# Side-chain replacements in a minibinder against a polyketide cyclase

The target is a polyketide cyclase from Hyphomicrobiales.

Target sequence: MSQRIIETTIEIAAPVETVWRALVDFPSYPQWSRFILSIDGEARRGAPLAVRLDDGGGGVMLMRPRIVAFDEAVELRWRGVVGARFLFTGEHSFRLEPLSETVTRFAQKEAFGGMLVPLFWKRLDTHTRRAFHSFNSALRERAEALAPAG

Starting minibinder: SVLSKEEIEELEKKLDELLEKLGLTYEEVEDPAERLEAFKPMFAAMVKVAANNPDFSDADKERLRLIGQLIEIFIRLGKAYKAMQ

Predicted structure:
Amino acid sequence: MSQRIIETTIEIAAPVETVWRALVDFPSYPQWSRFILSIDGEARRGAPLAVRLDDGGGGVMLMRPRIVAFDEAVELRWRGVVGARFLFTGEHSFRLEPLSETVTRFAQKEAFGGMLVPLFWKRLDTHTRRAFHSFNSALRERAEALAPAG
Amino acid sequence: SVLSKEEIEELEKKLDELLEKLGLTYEEVEDPAERLEAFKPMFAAMVKVAANNPDFSDADKERLRLIGQLIEIFIRLGKAYKAMQ
Repeated sequence: MSQRIIETTIEIAAPVETVWRALVDFPSYPQWSRFILSIDGEARRGAPLAVRLDDGGGGVMLMRPRIVAFDEAVELRWRGVVGARFLFTGEHSFRLEPLSETVTRFAQKEAFGGMLVPLFWKRLDTHTRRAFHSFNSALRERAEALAPAG
Repeated sequence: SVLSKEEIEELEKKLDELLEKLGLTYEEVEDPAERLEAFKPMFAAMVKVAANNPDFSDADKERLRLIGQLIEIFIRLGKAYKAMQ
């Protein structure tokens, strides 16, 4: 089965360490985050998570992925299954690249797999991009508010 | 519920047929029946989205119907195998 990928990037006016701390501070997500409403679990490689997503229709979708990469100030990545591996899989990654001491490039990517993905691709593509832009904007606001003044 | 030996064999034959139509093997669909059972409400919602929606071709709808049959057979066989323990 071919894998389908959605990736977005933004630039955040904050040091990479500041963006990373906002990203992995899971308990604070309900205070600032959009799309990803909450994350329960330990911020470490191998940890199981309970992730609550805005489903776009006023409801909440609960995912139980596992962290597969947790590289300080570089990458947070998790992998999940909806229903069964042959039906719907997702590998969600957040990557950081310092462009300078005060600016970070932030990339959010999802790699989709499974038989249901091609059938619903138009909706997944549209919804996921909208959700990623919403999350990216919220993370930027949070990280820039936390950035050192000097 | 408890299925007879004949009912289990019939479901296993239907499973083989569906796997062929979908281009899958047993290894590719080996997941817990309980996870599939919990998925049924979401799958039903996905079927409703596809119904009467011009973005979904007749082939798409047929493939979705076959996936639904596969889900049901996996759940029923999983329960039957557990009841035999």

Structures and outcomes here are computed, not measured, with each change judged by how a predictive model rates the interface.

## Round 1: F39H and L64A

The binder's Phe39, in helix 2, rests against target Val82, Gly83, Leu87 and Leu116, while its Leu64, in helix 3, meets target Leu119 and Phe120. What happens when they become histidine and alanine?

The pair ranks far worse than the start and is dropped. The model cannot place this variant reliably. Both replacements remove hydrophobic surface, a likely cause, but their effects cannot be separated here.

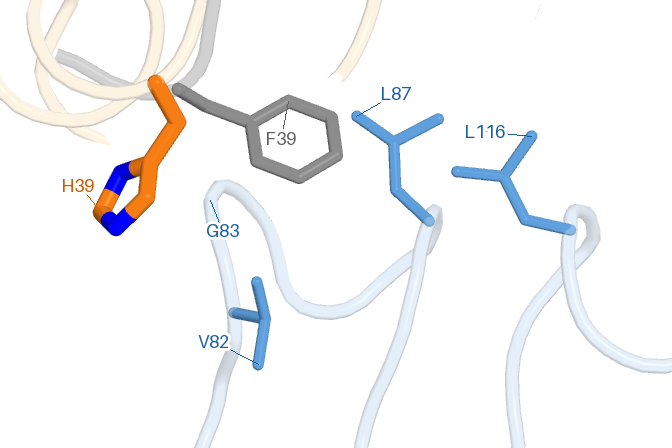
F39H beside target Val82, Gly83, Leu87 and Leu116, with the old side chain gray, the new one orange and target residues blue. Dashes in these pictures mark polar contacts in a single prediction; the text counts only contacts that most of the models share.

## Round 2: L36Y

Leu36, in the binder's helix 2, only grazes target Gly83, Ala84 and Leu87. How does a larger tyrosine fare?

It is computed to be strongly unfavorable, so leucine stays. No dependable binding arrangement emerges. The space beside this target loop may suit a modest nonpolar side chain better than a bulky ring with a polar tip.

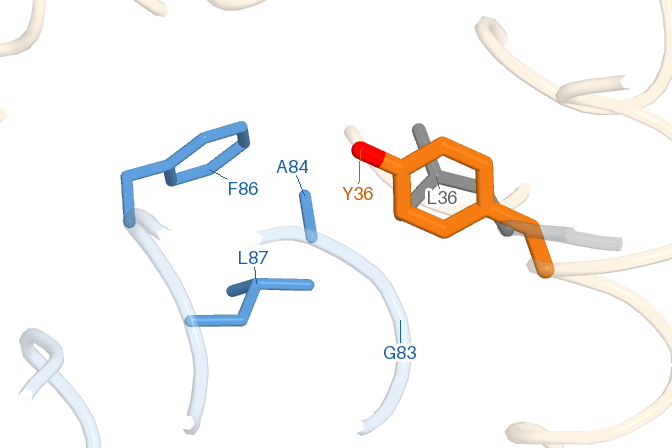
L36Y with target Gly83, Ala84, Phe86 and Leu87.

## Round 3: F39L

Leucine keeps binder position 39 hydrophobic. Can it stand in for phenylalanine against target Val82, Gly83, Leu87 and Leu116?

The replacement is predicted to diminish binding sharply and is discarded. The binder's placement becomes uncertain. Hydrophobicity alone seems insufficient, perhaps because it takes a broad, flat ring to span these residues.

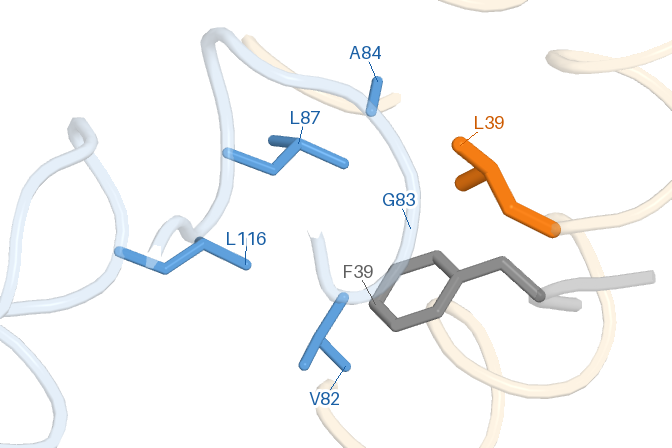
F39L with target Val82, Gly83, Ala84, Leu87 and Leu116.

## Round 4: N53Y

Asn53, in a binder loop, just brushes target Arg123. What does the longer reach of tyrosine do?

The ranking is essentially unchanged, and Asn53 remains. The tyrosine does lie against Arg123, as aromatic rings often do with arginine, but this contact apparently adds little.

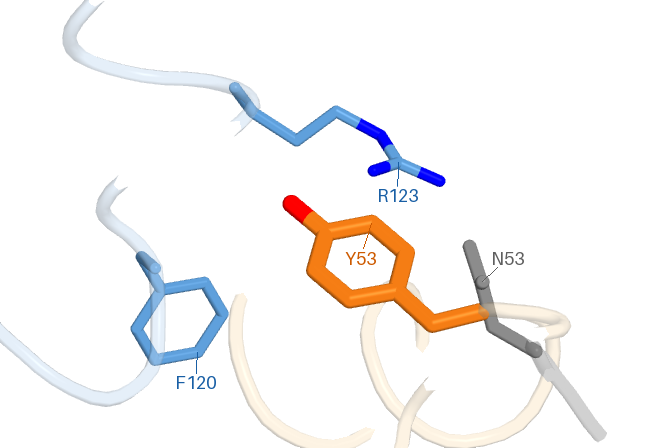
N53Y with target Phe120 and Arg123.

## Round 5: F39H

Histidine again replaces the binder's Phe39 against target Val82, Gly83, Leu87 and Leu116, now with binder Leu64 intact. What is its effect alone?

This variant ranks far worse, leaving the start as the best design so far. No trustworthy complex is predicted. Histidine is flat but smaller and more polar, so together with F39L this suggests a need for both size and hydrophobicity. F39H could account for round 1 by itself, and the cost of L64A remains unknown.

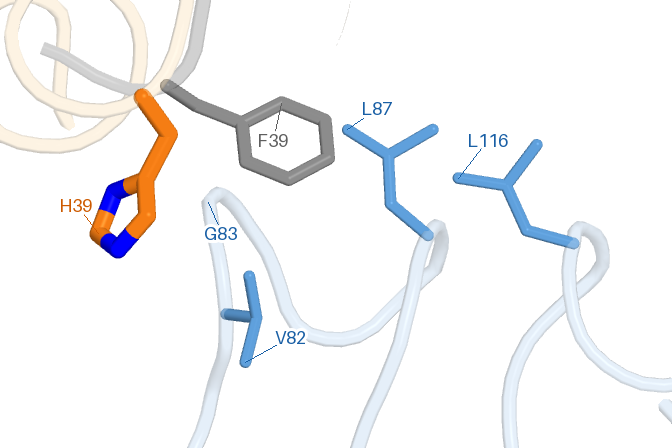
F39H with target Val82, Gly83, Leu87 and Leu116.

## Round 6: L22F and D55L

The binder's Leu22, in helix 1, touches target Met115, and its loop residue Asp55 forms a salt bridge with target Lys122. What follows from putting phenylalanine and leucine in their places?

Predicted binding holds level, and neither is kept. Phe22 still meets Met115, while Leu55 loses the salt bridge and hardly reaches Lys122. The bridge looks dispensable, although one replacement could be offsetting the other.

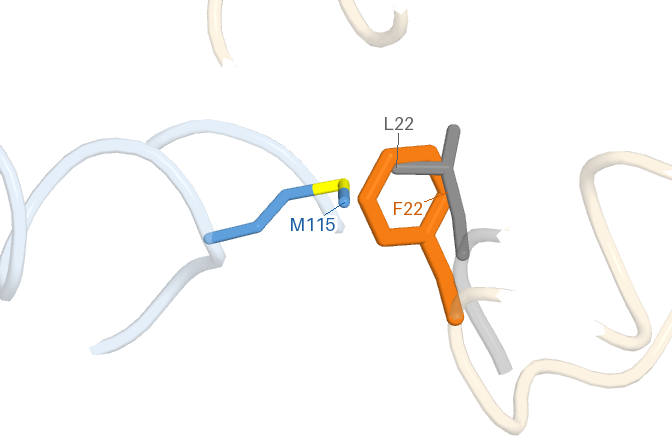
L22F with target Met115.

## Round 7: E30N

Glu30, in the loop between binder helices 1 and 2, makes only glancing contact with target Arg85. How does a shorter, neutral asparagine compare?

E30N is computed to be favorable and joins the best design so far. Asn30 makes a backbone hydrogen bond to Arg85. Nearby, binder Leu24 gains contact with target Phe86, and binder Asp31 settles against Arg85. Asparagine may let the binder's loop fit the target's more closely.

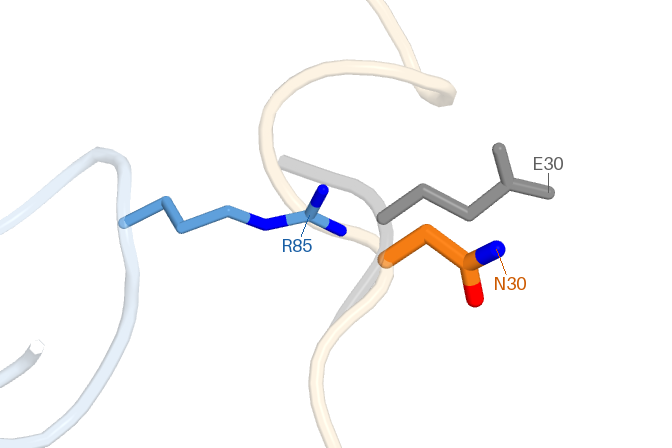
E30N with target Arg85.

## Round 8: E28D

In the same binder loop, Glu28 lightly touches target Phe86. Does it matter if the side chain loses a carbon but keeps its charge?

The variant ranks better, and E28D is carried forward with E30N. Asp28 touches Phe86 just as lightly, so the contacts do not explain the gain. An effect on loop shape is possible.

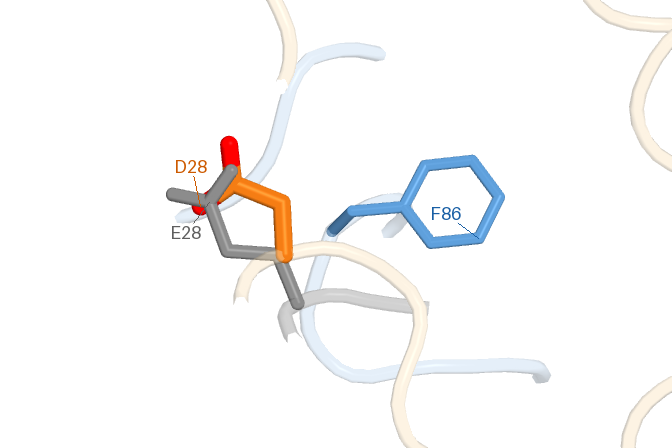
E28D with target Phe86.

## Round 9: L70A and F74L

In the binder's helix 3, Leu70 leans on target Phe86, while Phe74, a turn along, has no lasting target contact. What comes of shrinking them to alanine and leucine?

Together they are predicted to boost binding, and both are kept. Ala70 lets go of the target and Leu74 takes over at Phe86. Binder Asn30 trades its backbone hydrogen bond to target Arg85 for another hydrogen bond to that residue, and binder Leu36 loses contact with target Gly83. Phe86 may sit more comfortably in this arrangement, but neither replacement can be credited alone.

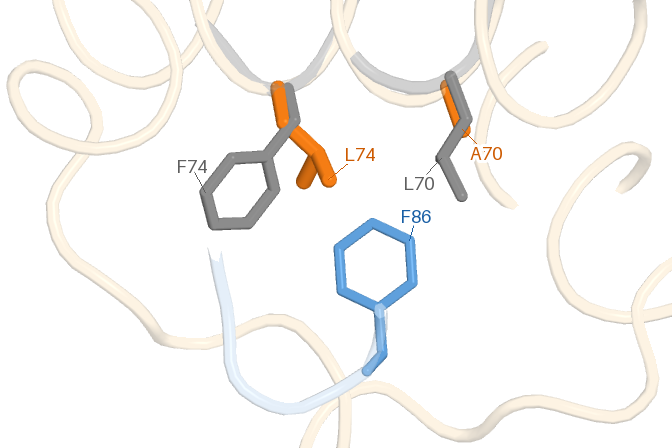
L70A and F74L with target Phe86.

## Round 10: L24I

The binder's loop residue Leu24 lies against target Phe86 and Met115. What if it becomes its isomer, isoleucine?

The result is about even with the best design so far, which keeps Leu24. Ile24 reaches the same two residues, so the position of the branch seems to matter little.

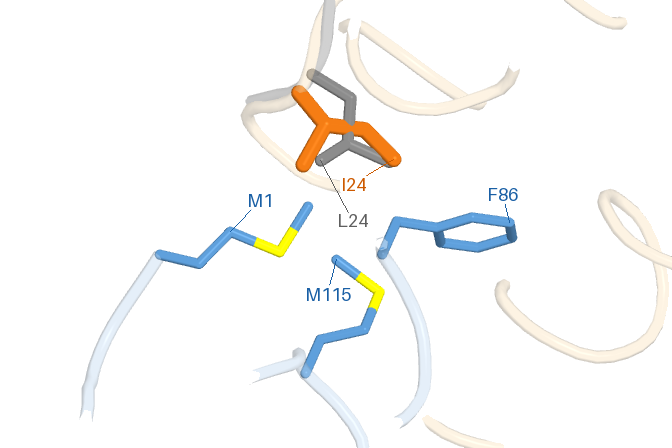
L24I with target Met1, Phe86 and Met115.

## Round 11: V49F

Val49, in the binder's helix 2, contacts target Arg123. How does a much larger phenylalanine do?

It is computed to be roughly neutral and is not adopted. Phe49 keeps the contact, and binder Asn53 gains a hydrogen bond to Arg123. As in round 4, more interaction with this arginine appears to bring little.

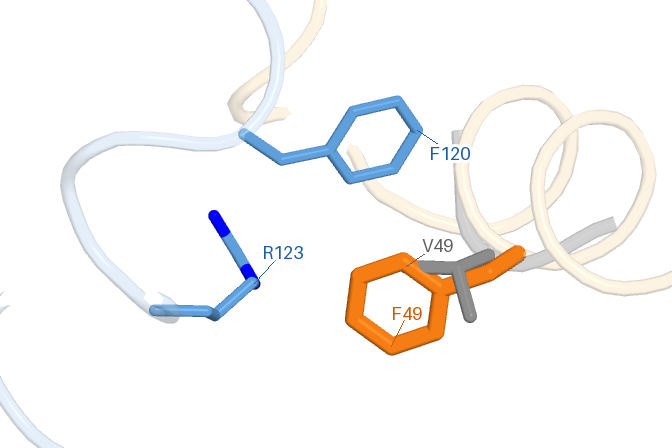
V49F with target Phe120 and Arg123.

## Round 12: L36E

Binder Leu36 now rests on target Ala84. What does a negatively charged glutamate do at this helix 2 position?

Predicted binding diminishes greatly, so Leu36 is retained. The model finds no convincing way to seat the binder. A charge may be costly to shield from water here, and with tyrosine also disfavored, the site seems to prefer a medium-sized nonpolar residue.

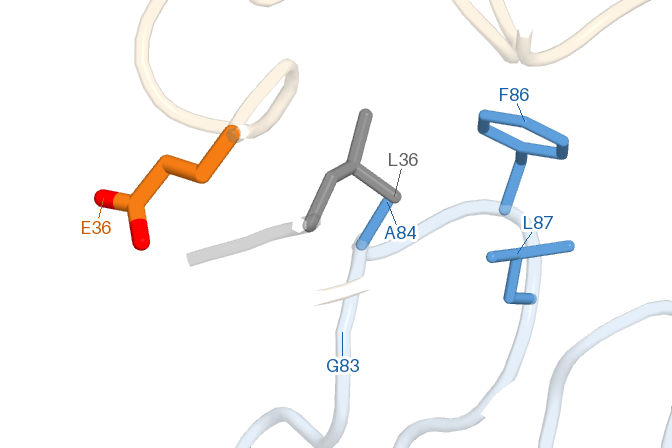
L36E with target Gly83, Ala84, Phe86 and Leu87.

## Round 13: K13E

Lys13, in the binder's helix 1, has no persistent contact with the target. Does reversing its charge make a difference?

The ranking hardly moves, and lysine stays. Glu13 also makes no stable contact, probably lying too far from the target for its charge to count.

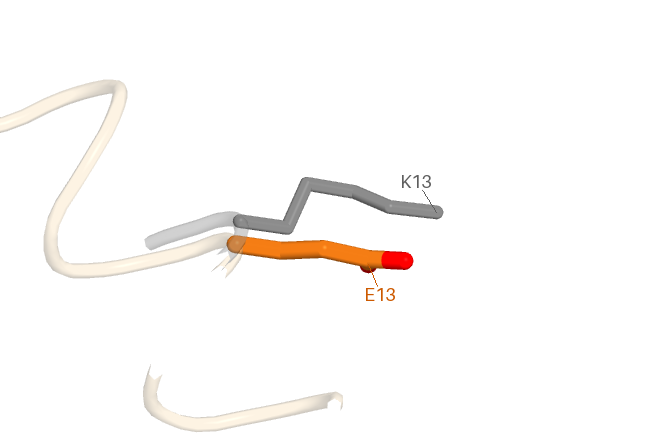
K13E, with no target residue near enough to be drawn.

## Round 14: F39K and F43L

In binder helix 2, Phe39 covers target Val82, Gly83, Leu87 and Leu116, and Phe43 also meets that Leu116. How do lysine at 39 and leucine at 43 compare?

The combination is computed to be highly unfavorable and is set aside. Its bound position is unresolved. A charge on this hydrophobic patch is a plausible cause, given the earlier replacements of Phe39, though F43L may contribute.

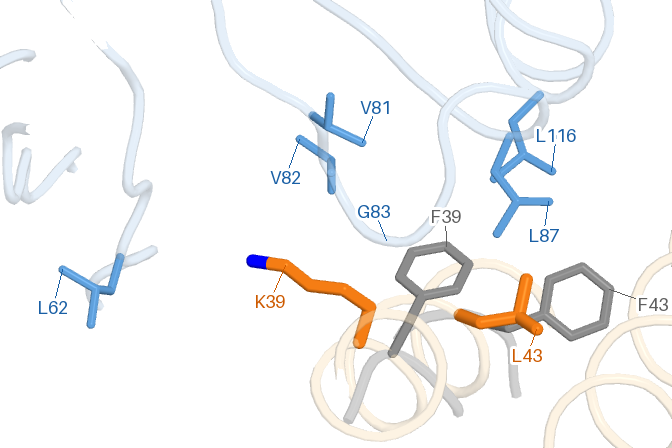
F39K and F43L with target Leu62, Val81, Val82, Gly83, Leu87 and Leu116.

## Round 15: N53Q

The binder's loop residue Asn53 skims target Arg123. What happens when glutamine extends the same amide by one carbon?

Binding is predicted to be much the same, so the replacement is left out. Gln53 rests against Arg123 and binder Val49 gains contact with target Phe120, but binder Asp55 loses its salt bridge to target Lys122. These shifts may cancel, or each may be minor.

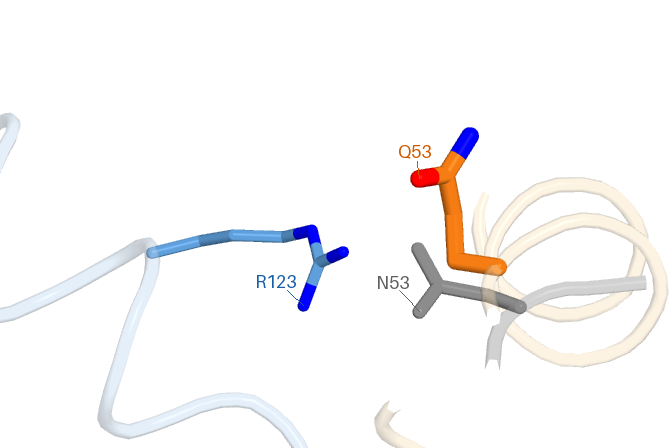
N53Q with target Arg123.

## Round 16: V29L

Val29, in the binder's first connecting loop, sits against target Phe86. What is the effect of a slightly larger leucine?

The two versions rank about equally, and valine remains. Leu29 still meets Phe86, while binder Asn30 loses its hydrogen bond to target Arg85. That particular bond therefore seems inessential.

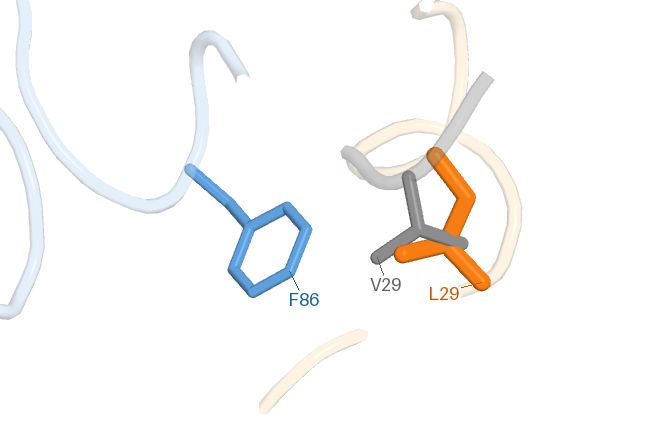
V29L with target Phe86.

## Round 17: D60M

Asp60, in the binder's helix 3, touches target Leu119. How does nonpolar methionine fare beside this leucine?

The computed effect is negligible, and Asp60 stays. Met60 contacts the same residue and adds no partner. The position may be exposed enough to water to accept either chemistry.

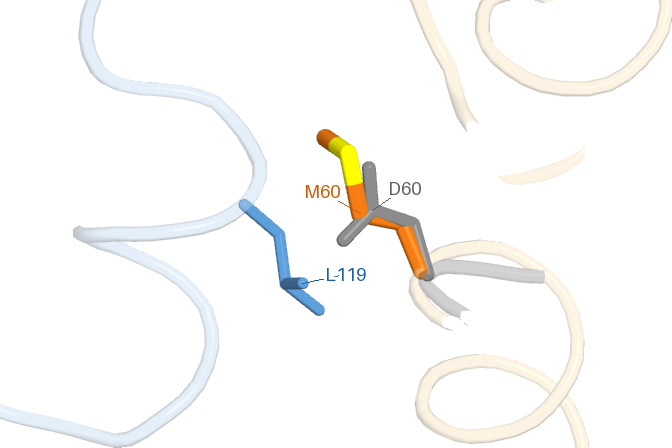
D60M with target Leu119.

## Round 18: E27L and F39K

The binder's loop residue Glu27 makes a backbone hydrogen bond to target Arg85, and its Phe39 spans target Val82, Gly83, Leu87 and Leu116. What results from leucine at 27 with lysine at 39?

This pair ranks far below the best design so far, and neither is carried forward. The predicted complex is too uncertain to assign contacts. Every variant lacking Phe39 has fared this way, which points to F39K, but E27L is not tested alone.

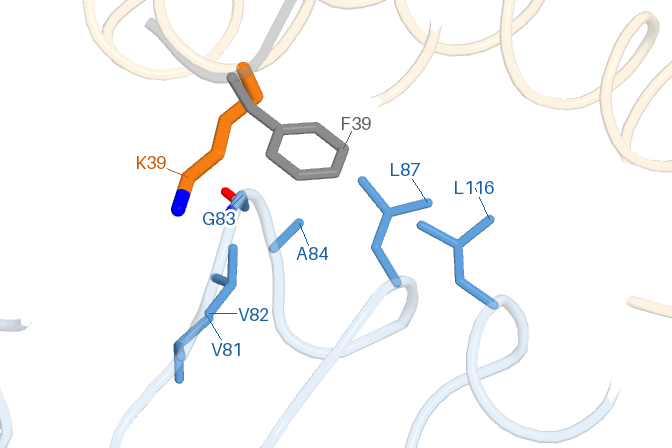
F39K, with the variant overlaid on the earlier design's pose, beside target Val81, Val82, Gly83, Ala84, Leu87 and Leu116.

## Round 19: L24F and I71L

The binder's loop residue Leu24 touches target Phe86 and Met115, and its Ile71, in helix 3, meets target Leu87. How do phenylalanine at 24 and leucine at 71, both still hydrophobic, perform?

They are predicted to diminish binding severely, and both are rejected. The binder has no well-defined placement. The ring may crowd position 24, where isoleucine is tolerated, or leucine may fit poorly against Leu87; this round cannot distinguish the two.

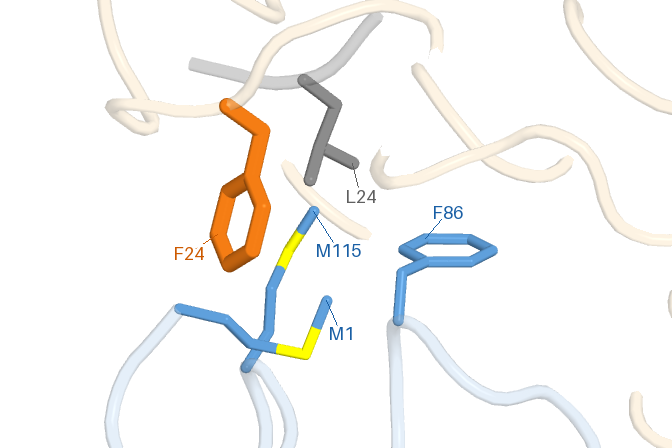
L24F with target Met1, Phe86 and Met115.

## The final design and what the target favors

The best design overall comes from round 9. It carries E28D, E30N, L70A and F74L, ranks far better than the start and has a confidently predicted interface.

Final sequence: SVLSKEEIEELEKKLDELLEKLGLTYEDVNDPAERLEAFKPMFAAMVKVAANNPDFSDADKERLRLIGQAIEILIRLGKAYKAMQ

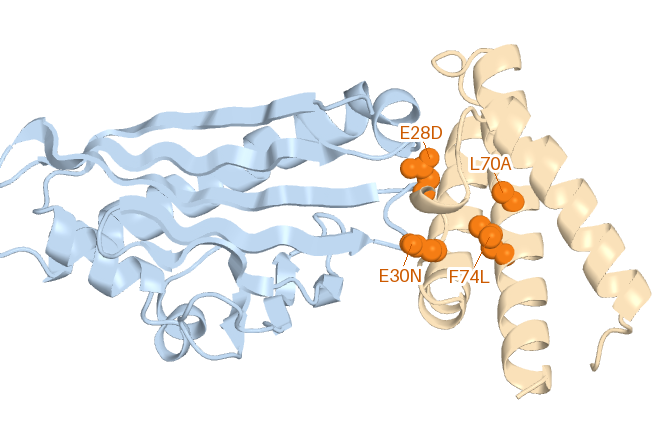
The final complex, with the target pale blue, the binder pale orange and side chains that differ from the start as orange spheres.

The predictions favor a hydrophobic core built around binder Phe39, whose large nonpolar ring bridges target Val82, Gly83, Leu87 and Leu116, with a leucine at binder position 36 beside target Ala84. In the model, binder Met42, Phe43, Met46, Phe56, Leu64, Ile67 and Ile71 extend this nonpolar surface across target Val82, Leu87, Met115, Leu116, Leu119 and Phe120, although none is replaced on its own.

The computed gains gather around target Arg85 and Phe86. There the predictions favor a binder loop with short polar residues, Asp28 and Asn30, while its Asp31 pairs with the arginine. They also favor aliphatic side chains around Phe86 at binder positions 24, 29 and 74, with Leu74 accompanied by a small Ala70.

The replacements tried at binder positions 13, 22, 49, 53, 55 and 60 make little predicted difference, even when they add contacts. What the predictions disfavor is a smaller or more polar residue at binder position 39, tyrosine or a negative charge at 36, and the combination of L24F with I71L.